The target was acylphosphatase from Corallincola.

Target sequence: MREARLCLVEGCVQGVGFRYYTQQEALKRGLSGYAKNLVDGRVELLIEGELSAISAMLVWLETGPRTATVESLKIDQVPCANVSEFRTL

Starting nanobody (VHH), numbered sequentially along the chain: QLQLVESGGGLVQAGGSLRLSCTASGSIGAAGWFRQGPGKEREFVAYISRSGGSTYYADSVKGRFTISRDNAKNTLYLQMNSLKSEDTAVYYCAASVRVGGDGVIVWGKGTRVTVSS

Folding the sequences together gives this model.
């Protein structure tokens, strides 16, 4: 079953490679979606694929890459966008 | 090397309750419970943030299962109420930890839950 989650990530998460490492982790897990810098300093993630892979990704995400500090995650279930890649925006 | 050890599994009648524990050998970040039933793929059960402020549940367990944590004890819990035969599975905890500064996921070995009708 394909599902999607939309995550808003707060912290020191822009300009520190966060979108790149998040993309690499998502691709490693067979997930699609995007990582997008928002003007308010947050990163918006769409994570789409199998629920178990999404959930493992979410567990990883709060710790994340060593170059970033994730202080807060807000996670919502959203309809699938049915994308085939994981883009940084 | 961080280790996660689940406990609290066992045999229980349908309608009954069990509480699973997952004790980490060190500090853990966000965590979750997953399960694998006979002949099935591993599926998500519940998620909890590092602080405990955010939780999410699979639709199949909402209202029946509660995830919680005690960070002073490095322990994650799953309270399972109103158990059904379809909850029969090996239950695994997973947690995010830093190894050499990078986040990685560590998995426990699992604890078996059998729900008899």
């Amino acid at each position: 079953m394909r599902e999607a989650r939309l995550c808003l990530v707060e912290g020191c998460v822009q300009g520190v490679g966060f979108r790149y490492y998040t993309q690499q982790e998502a691709l490693k897990r067979g997930l699609s979606g995007y990582a997008k810098n928002l003007v308010d300093g947050r990163v918006e993630l769409l994570i789409e694929g199998e629920l178990s892979a999404i959930s493992a990704m979410l567990v990883w995400l709060e710790t994340g890459p060593r170059t970033a500090t994730v202080e807060s995650l807000k996670i919502d279930q959203v309809p699938c966008a049915n994308v085939s890649e994981f883009r940084t925006l | 090397q961080l280790q996660l050890v689940e406990s609290g599994g066992g045999l229980v009648q349908a309608g009954g309750s069990l509480r699973l524990s997952c004790t980490a050998s060190g500090s853990i970040g966000a965590a979750g419970w997953f399960r694998q039933g006979p002949g099935k793929e591993r599926e998500f059960v519940a998620y909890i943030s590092r602080s405990g402020g955010s939780t999410y549940y699979a639709d199949s367990v909402k209202g029946r299962f509660t995830i919680s944590r005690d960070n002073a004890k490095n322990t994650l819990y799953l309270q399972m109420n109103s158990l059904k035969s379809e909850d029969t599975a090996v239950y695994y905890c997973a947690a995010s930890v830093r190894v050499g500064g990078d986040g990685v996921i560590v998995w426990g070995k699992g604890t078996r839950v059998t729900v008899s009708s």

No binding was measured; every structure and effect described here was predicted.

The first mutant put isoleucine in place of binder Ala31 and asparagine in place of Gly32, both of which had only grazed target Val59. The edits were predicted to make it bind far worse, so the starting design remained the template, the best design so far and the basis for the next mutant. No reliable bound structure emerged. Larger side chains may not have fitted so close to the target helix.

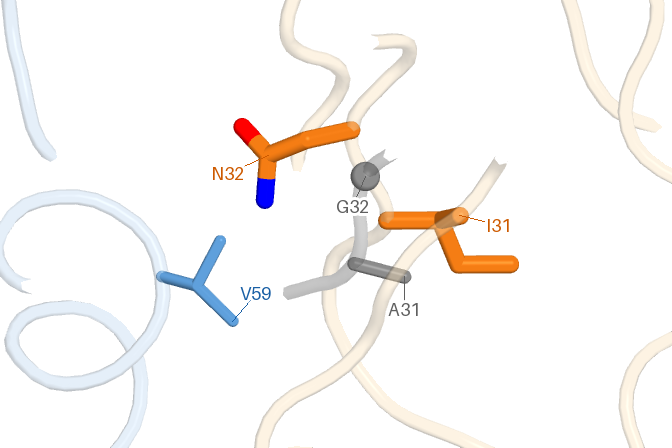
Isoleucine in place of Ala31 and asparagine in place of Gly32 near target Val59, with old side chains gray, new ones orange and target residues blue. In every panel, a dashed line is a polar contact in that particular model; the discussion ignores those that don't recur across predictions.

The second mutant had phenylalanine in place of Tyr47 and glutamine in place of Arg98. The tyrosine had rested against target Leu58, Val59 and Ile75, while the arginine lay against target Thr63 and hydrogen-bonded to its backbone. Given these edits, the mutant was expected to fall far short of the template. Its position on the target was uncertain. Phenylalanine kept the ring, making the loss of arginine the likelier cause, though neither edit was tested alone.

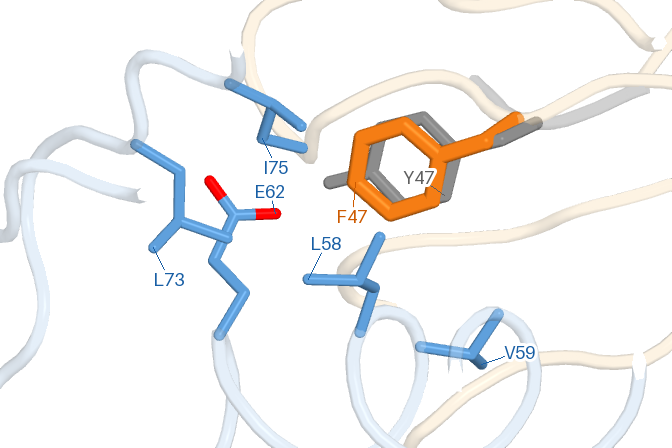
Phenylalanine in place of Tyr47, with target Leu58, Val59 and Ile75.

Next came valine in place of Ala30 and tyrosine in place of Arg98, the partner of target Thr63. The alanine had sat against target Val59 and Glu62, its backbone hydrogen-bonded to the latter. With both installed, the mutant was modelled as a much inferior binder. Its contacts could not be assigned. Branched valine may have crowded the helix, and a rigid ring may have been a poor substitute for flexible arginine.

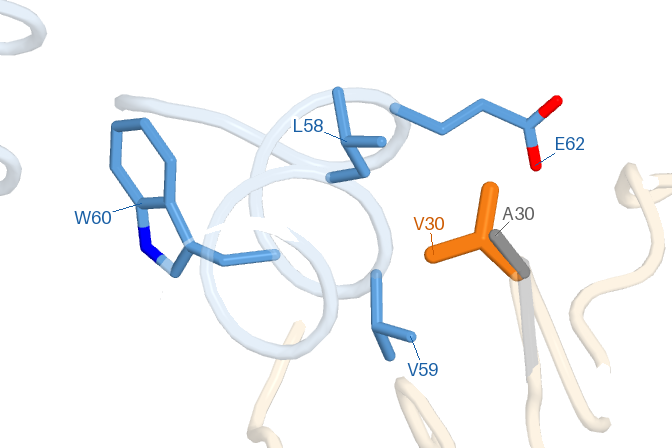
Valine in place of Ala30, overlaid on the template's pose beside target Val59 and Glu62.

The fourth mutant combined arginine in place of Tyr47, threonine in place of Val97 and proline in place of Gly101. The tyrosine had covered target Leu58, Val59 and Ile75; the others had brushed target Thr63 and Arg66, respectively. Predicted binding was severely impaired, and no dependable complex formed. A charge on that hydrophobic patch was probably costly, and proline could have distorted the binder's loop.

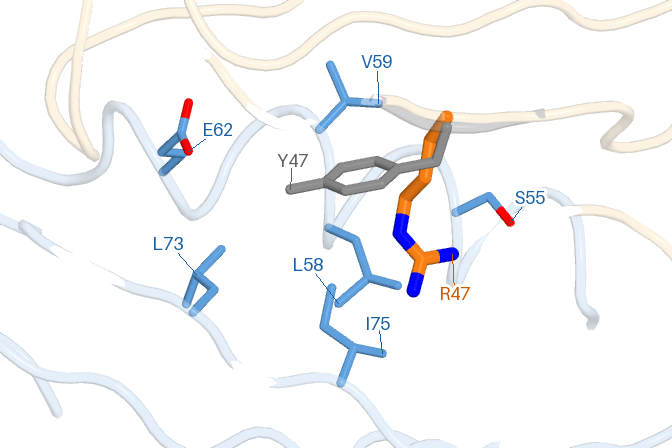
Arginine in place of Tyr47, overlaid on the template's pose near target Leu58, Val59 and Ile75.

The fifth mutant carried asparagine in place of Ala30 and valine in place of Ser96. The alanine had touched target Val59 and Glu62, and the serine had hydrogen-bonded to the target's Val59 backbone and Thr63. The pair made computed binding far weaker, leaving the bound arrangement unresolved. Valine lacked the serine's hydroxyl, and both edits added bulk where room was probably scarce.

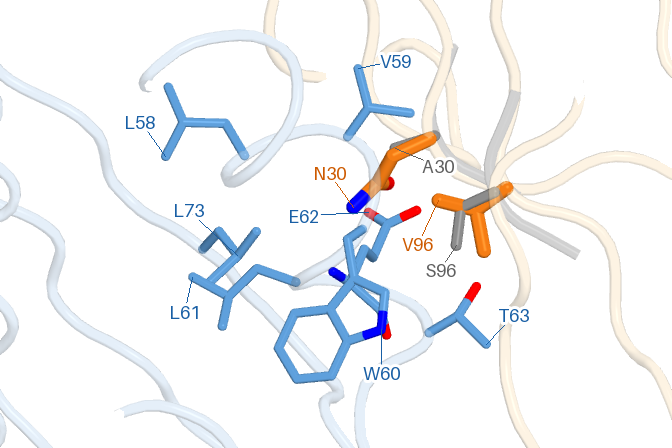
Valine in place of Ser96 and asparagine in place of Ala30, overlaid on the template's pose by target Val59, Glu62 and Thr63.

Lysine in place of Arg50 was then paired with serine in place of Arg98. Binder Arg50 had hydrogen-bonded through its backbone to target Glu62, and Arg98 had reached target Thr63. This mutant was expected to trail the template badly, and it could not be placed with confidence. Lysine could in principle have kept a backbone bond, so suspicion fell more on serine's short reach.

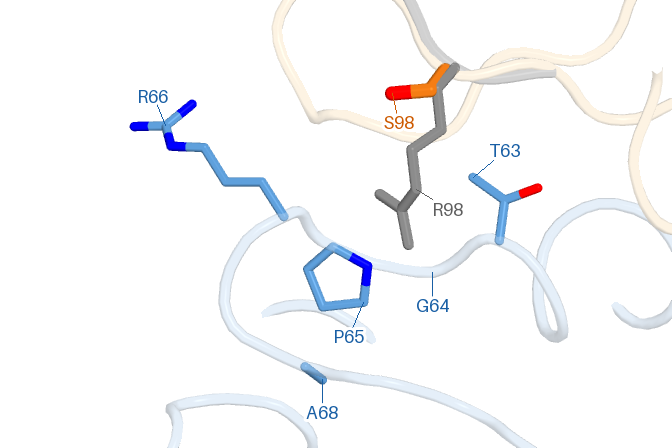
Serine in place of Arg98, with target Thr63, Gly64, Pro65 and Arg66.

The seventh mutant had arginine in place of Gly29, arginine in place of Tyr47 and alanine in place of Gly101. Binder Gly29 had skimmed target Glu62 and Thr63, Tyr47 had covered the hydrophobic patch, and Gly101 had just reached target Arg66. With these installed, it was predicted to be a far poorer binder. No trustworthy contacts emerged. Any attraction to target Glu62 apparently failed to offset the added bulk or the lost ring.

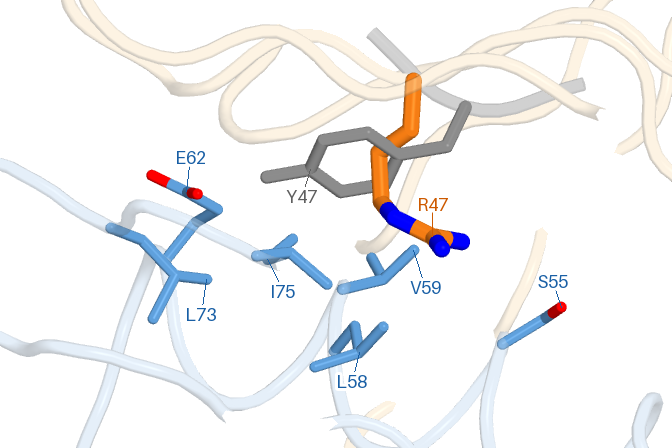
Arginine in place of Tyr47, with target Leu58, Val59, Glu62 and Ile75.

The eighth mutant brought tyrosine in place of Ala30, phenylalanine in place of Tyr56 and lysine in place of Arg98. The alanine had met target Val59 and Glu62; the other two had lain against target Ile75 and Thr63, respectively, bonding to their backbones. Modelled binding was greatly impaired, with no settled geometry. Crowding at position 30, the missing hydroxyl and lysine's more limited hydrogen bonding were all plausible causes.

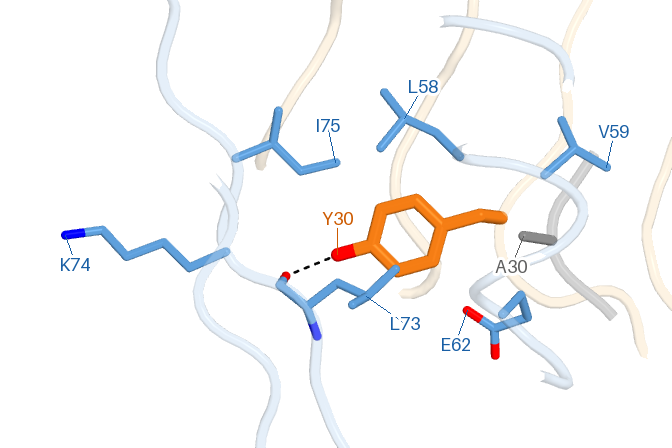
Tyrosine in place of Ala30, with target Leu58, Val59, Glu62 and Leu73.

Lysine in place of Gly29 and lysine in place of Ser49 followed. Both old residues had lightly touched target Glu62, and the glycine also target Thr63. The edits were predicted to make the nanobody bind much worse, and no credible complex was found. A nearby glutamate did not guarantee a useful salt bridge, perhaps because the long side chains had nowhere to fit.

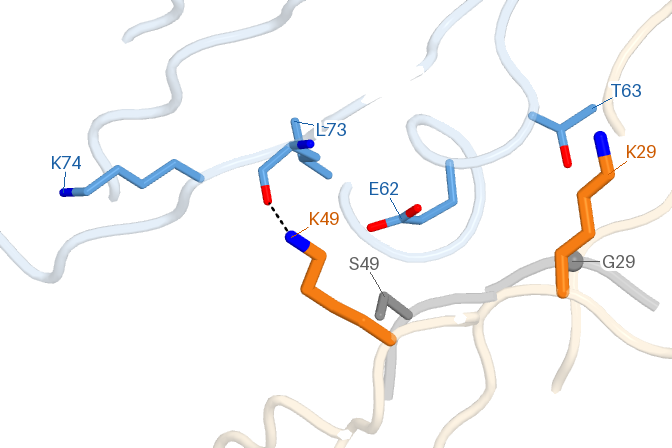
Lysines in place of Ser49 and Gly29, with target Glu62, Thr63, Leu73 and Lys74.

The tenth mutant had leucine in place of Ser49, lysine in place of Arg98 and threonine in place of Val104. The serine and valine had grazed target Glu62 and Trp60, respectively, and the arginine had bonded to target Thr63. Given these edits, expected binding fell far below the template's. The interface was undefined. Positive charge alone may not have sufficed at position 98, although the other edits could also have been responsible.

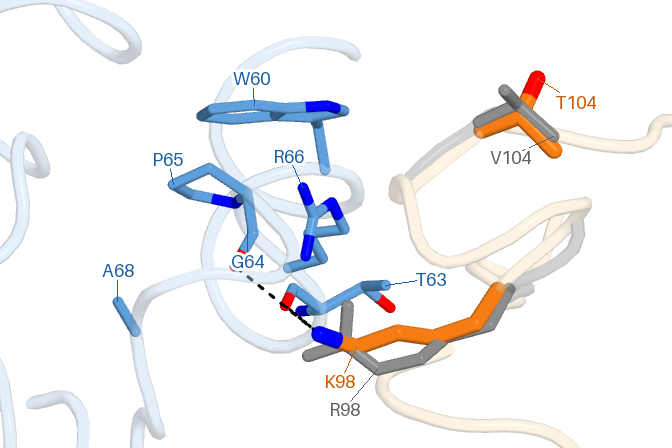
Lysine in place of Arg98 and threonine in place of Val104, with target Trp60, Thr63 and Gly64.

The eleventh mutant put aspartate in place of Gly100 and asparagine in place of Asp102. Both old residues had engaged target Arg66, the glycine by a backbone hydrogen bond and the aspartate by a salt bridge. With the pair installed, it was modelled as a far superior binder and became the template. Binder Asn102 lay against target Arg66 and hydrogen-bonded to its backbone, while Asp100 made only glancing contact with it. These contacts did not readily explain the gain. Replacing a flexible glycine may have steadied the loop while keeping a negative charge near the arginine.

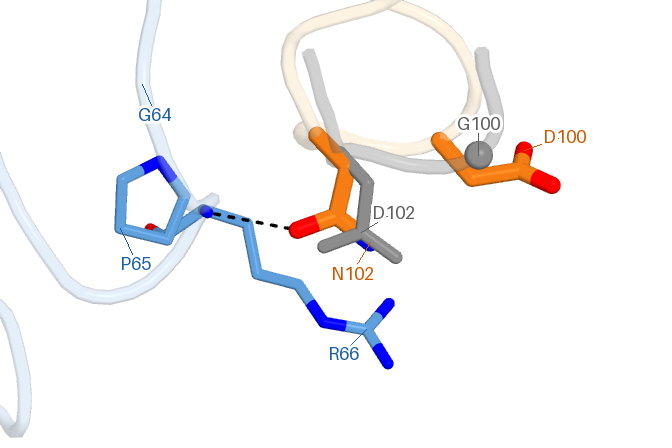
Asparagine in place of Asp102 and aspartate in place of Gly100, with target Gly64, Pro65 and Arg66.

That template received lysine in place of Ser49, which had brushed target Glu62, and leucine in place of Arg98, which had bonded to target Thr63. Predicted binding was heavily impaired, and the mutant found no reliable position. Leucine's side chain could not donate a hydrogen bond, and lysine at position 49 may again have been too large.

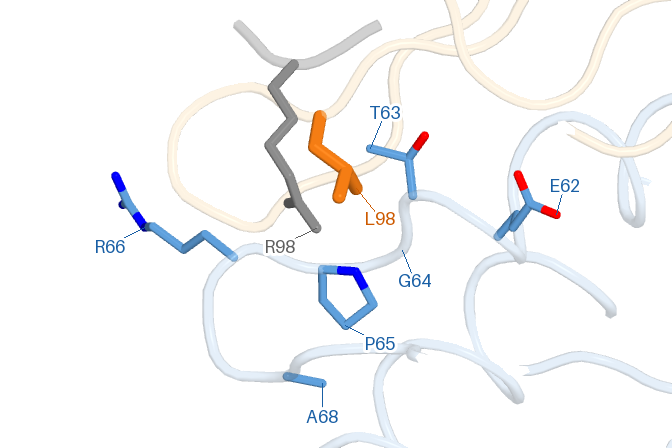
Leucine in place of Arg98, overlaid on the template's pose near target Thr63, Gly64 and Pro65.

The thirteenth mutant carried alanine in place of Val97, aspartate in place of Asn102 and valine in place of Ile105. Binder Val97 had skimmed target Thr63, Asn102 had held target Arg66, and Ile105 had nestled against target Ala56, Val59 and Trp60. Together the edits made computed binding far worse. Without a dependable structure, the cost of these modest changes went unexplained.

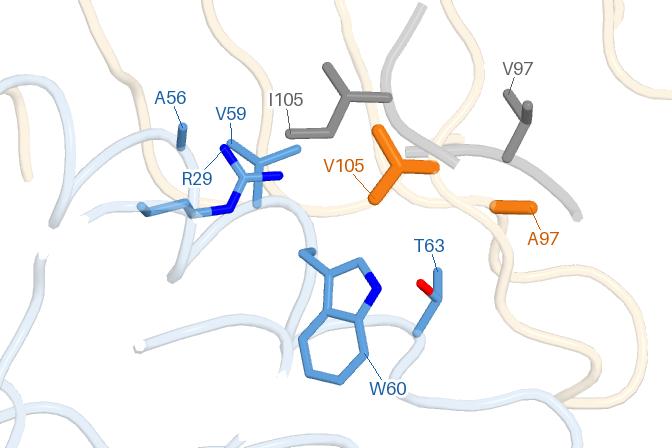
Valine in place of Ile105 and alanine in place of Val97, with target Ala56, Val59, Trp60 and Thr63.

Methionine in place of Ala31 came next, with glutamine in place of Tyr56. The alanine had grazed target Val59. In this template, the tyrosine lay across target Arg5, Ser55, Leu58 and Ile75, hydrogen-bonding to the serine. The mutant was expected to fall far short of the template. Methionine gained no contact, glutamine only touched target Ile75 and bonded to its backbone, and binder Ala30 lost its hydrogen bond to target Glu62. Losing the ring's broad coverage probably contributed.

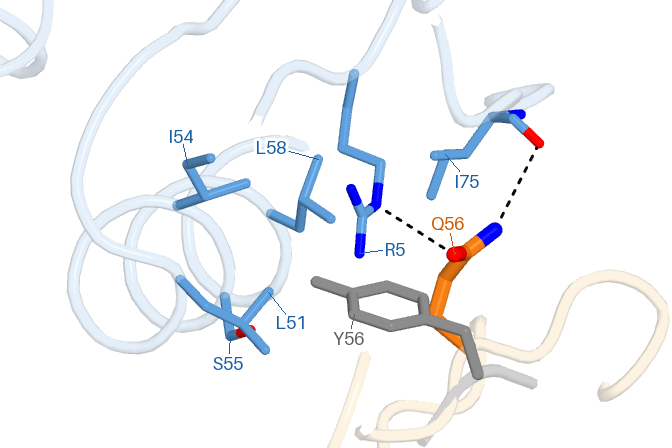
Glutamine in place of Tyr56, with target Arg5, Ser55, Leu58 and Ile75.

The fifteenth mutant had tyrosine in place of Arg98, threonine in place of Gly101 and isoleucine in place of Gly103. The arginine had bonded to target Thr63, Gly101 had skirted target Gly64 to Arg66, and the backbone of Gly103 had hydrogen-bonded to target Trp60 and Gly64. So edited, the nanobody was predicted to be a much inferior binder. Its placement was uncertain. Besides the loss of arginine, bulky isoleucine may have prevented the backbones from approaching closely.

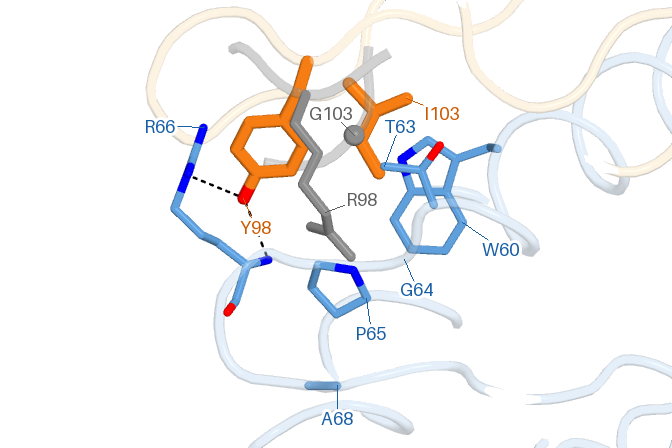
Tyrosine in place of Arg98 and isoleucine in place of Gly103, with target Trp60, Thr63 and Gly64.

The sixteenth mutant paired glycine in place of Ser96 with aspartate in place of Asn102. The serine had hydrogen-bonded to target Val59 and Thr63, and the asparagine to target Arg66. Predicted binding improved, and this became the template. Binder Gly96 scarcely reached the serine's partners, while Asp102 kept the asparagine's contacts. Binder Arg98 gained bonds to the backbone of target Gly64 and Ala68, and Phe34 met target Ser52, although Ala30 lost its bond to target Glu62. Glycine may have let the loop settle better, or the added charge may have suited target Arg66.

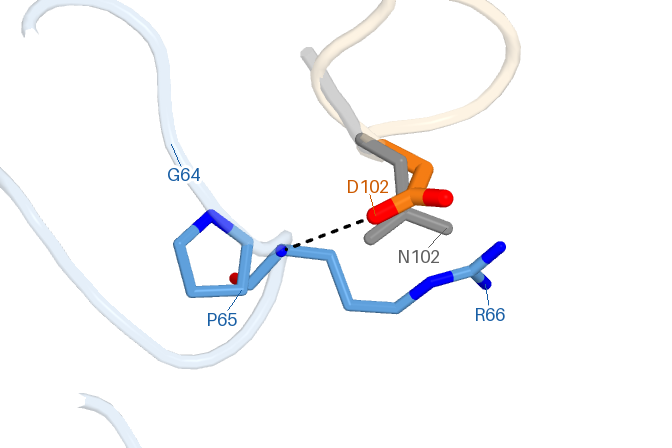
Aspartate in place of Asn102, with target Gly64, Pro65 and Arg66.

The seventeenth mutant combined leucine in place of Ser49, alanine in place of Val99 and threonine in place of Val104. Binder Ser49 and Val104 had lightly touched target Glu62 and Trp60, respectively; Val99 had no lasting contact. The edits made modelled binding far weaker, and no convincing complex emerged. Such sparse contacts offered little explanation, though crowding at position 49 or a reshaped loop was possible.

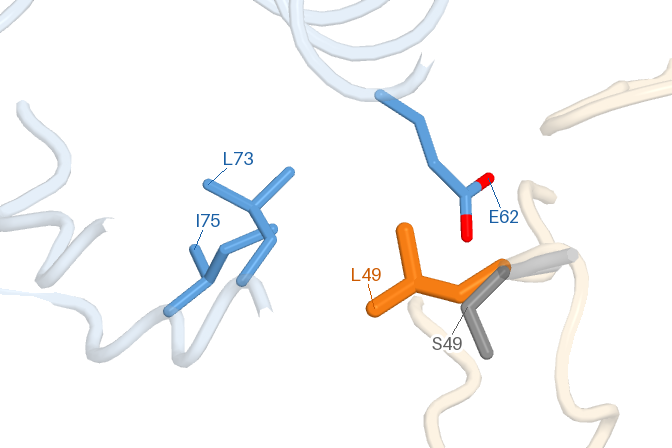
Leucine in place of Ser49, with target Glu62, Leu73 and Ile75.

Serine in place of Gly96 was then tried with alanine in place of Val99. The glycine had brushed target Val59 and Thr63, while the valine had no steady partner. Given both edits, the mutant was expected to lag far behind the template. Serine recovered its hydrogen bonds, as did binder Ala30, but Arg98 lost its bond to target Ala68. Binder Tyr56 left target Ser55 and Leu58 and bonded to the backbone of target Ile75. Serine probably shifted the nanobody's seating, although an indirect effect of losing Val99 could not be excluded.

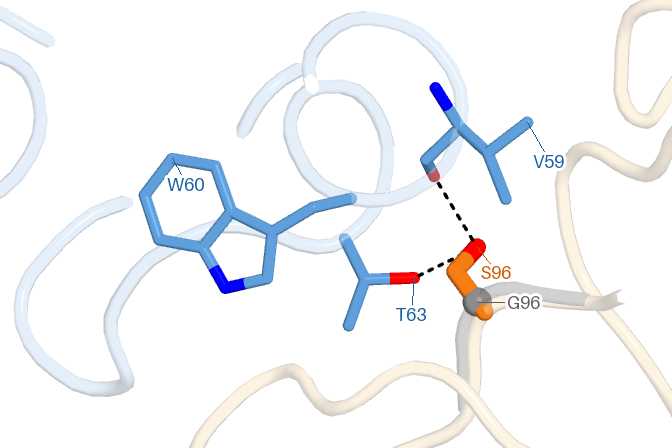
Serine in place of Gly96, with target Val59, Trp60 and Thr63.

The nineteenth mutant had serine in place of Thr55, alanine in place of Val97 and valine in place of Ile105. Binder Thr55 had no consistent contact, Val97 had grazed target Thr63, and Ile105 had covered target Ala56, Val59 and Trp60. With these installed, it was predicted to be a superior binder and became the template. Positions 55 and 97 gained no contacts, and Val105 retained target Val59 and Trp60. Binder Arg98 added a bond to the backbone of target Pro65, while Phe44 lost its backbone bond to target Ser52 and Asp102 its packing against target Arg66. Smaller side chains may have eased the loop's fit, but only in context, since two of these edits had also appeared in the thirteenth mutant.

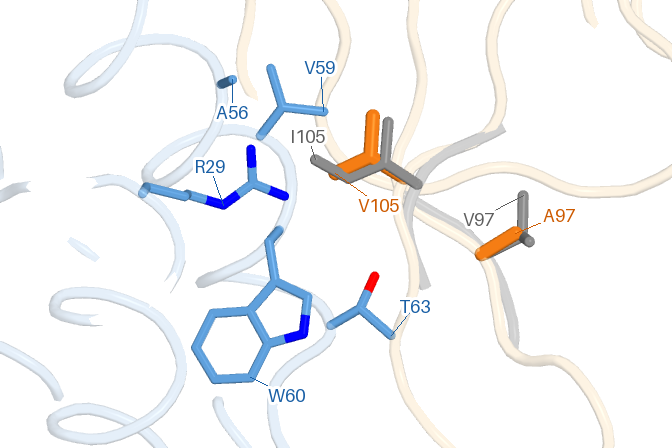
Valine in place of Ile105 and alanine in place of Val97, with target Ala56, Val59, Trp60 and Thr63.

This mutant was the best overall, predicted to bind far better than the start. It carried forward binder Ser55, Gly96, Ala97, Asp100 and Val105, with position 102 back at its original aspartate.

Final sequence: QLQLVESGGGLVQAGGSLRLSCTASGSIGAAGWFRQGPGKEREFVAYISRSGGSSYYADSVKGRFTISRDNAKNTLYLQMNSLKSEDTAVYYCAAGARVDGDGVVVWGKGTRVTVSS

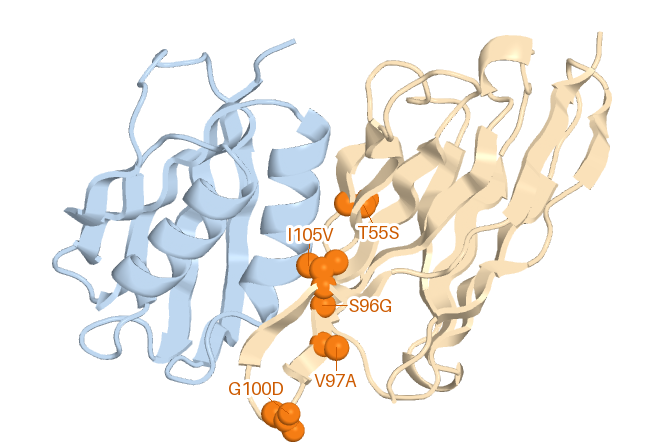
The final complex, with the target pale blue, the binder pale orange and side chains that differ from the start as orange spheres.

The predictions favored aromatic and small hydrophobic side chains along the target helix from Leu51 to Thr63. Binder Phe34 and Phe44 covered target Ser52 and Ser55, Tyr47 covered target Leu58, Val59 and Ile75, and Tyr56 touched target Leu58 while bonding to target Ser55. Binder Ala30 and Val105 both met target Val59, and the Arg50 backbone held target Glu62.

At the adjoining target loop, they favored polar contacts: binder Arg98 bonding to the backbone of target Thr63, Gly64 and Pro65, and Gly103 to target Trp60 and Gly64. Target Arg66 took a hydrogen bond from the backbone of binder Asp100 and a salt bridge from Asp102, though asparagine also served at position 102. Small residues at binder positions 96, 97 and 105 were favored in combination.

The predictions disfavored mutants that replaced binder Arg98, Tyr47 or Tyr56, shortened Val99, or enlarged positions 29 to 32, 49, 101 or 103. Every mutant carried several edits, so these preferences remained inferences from combinations.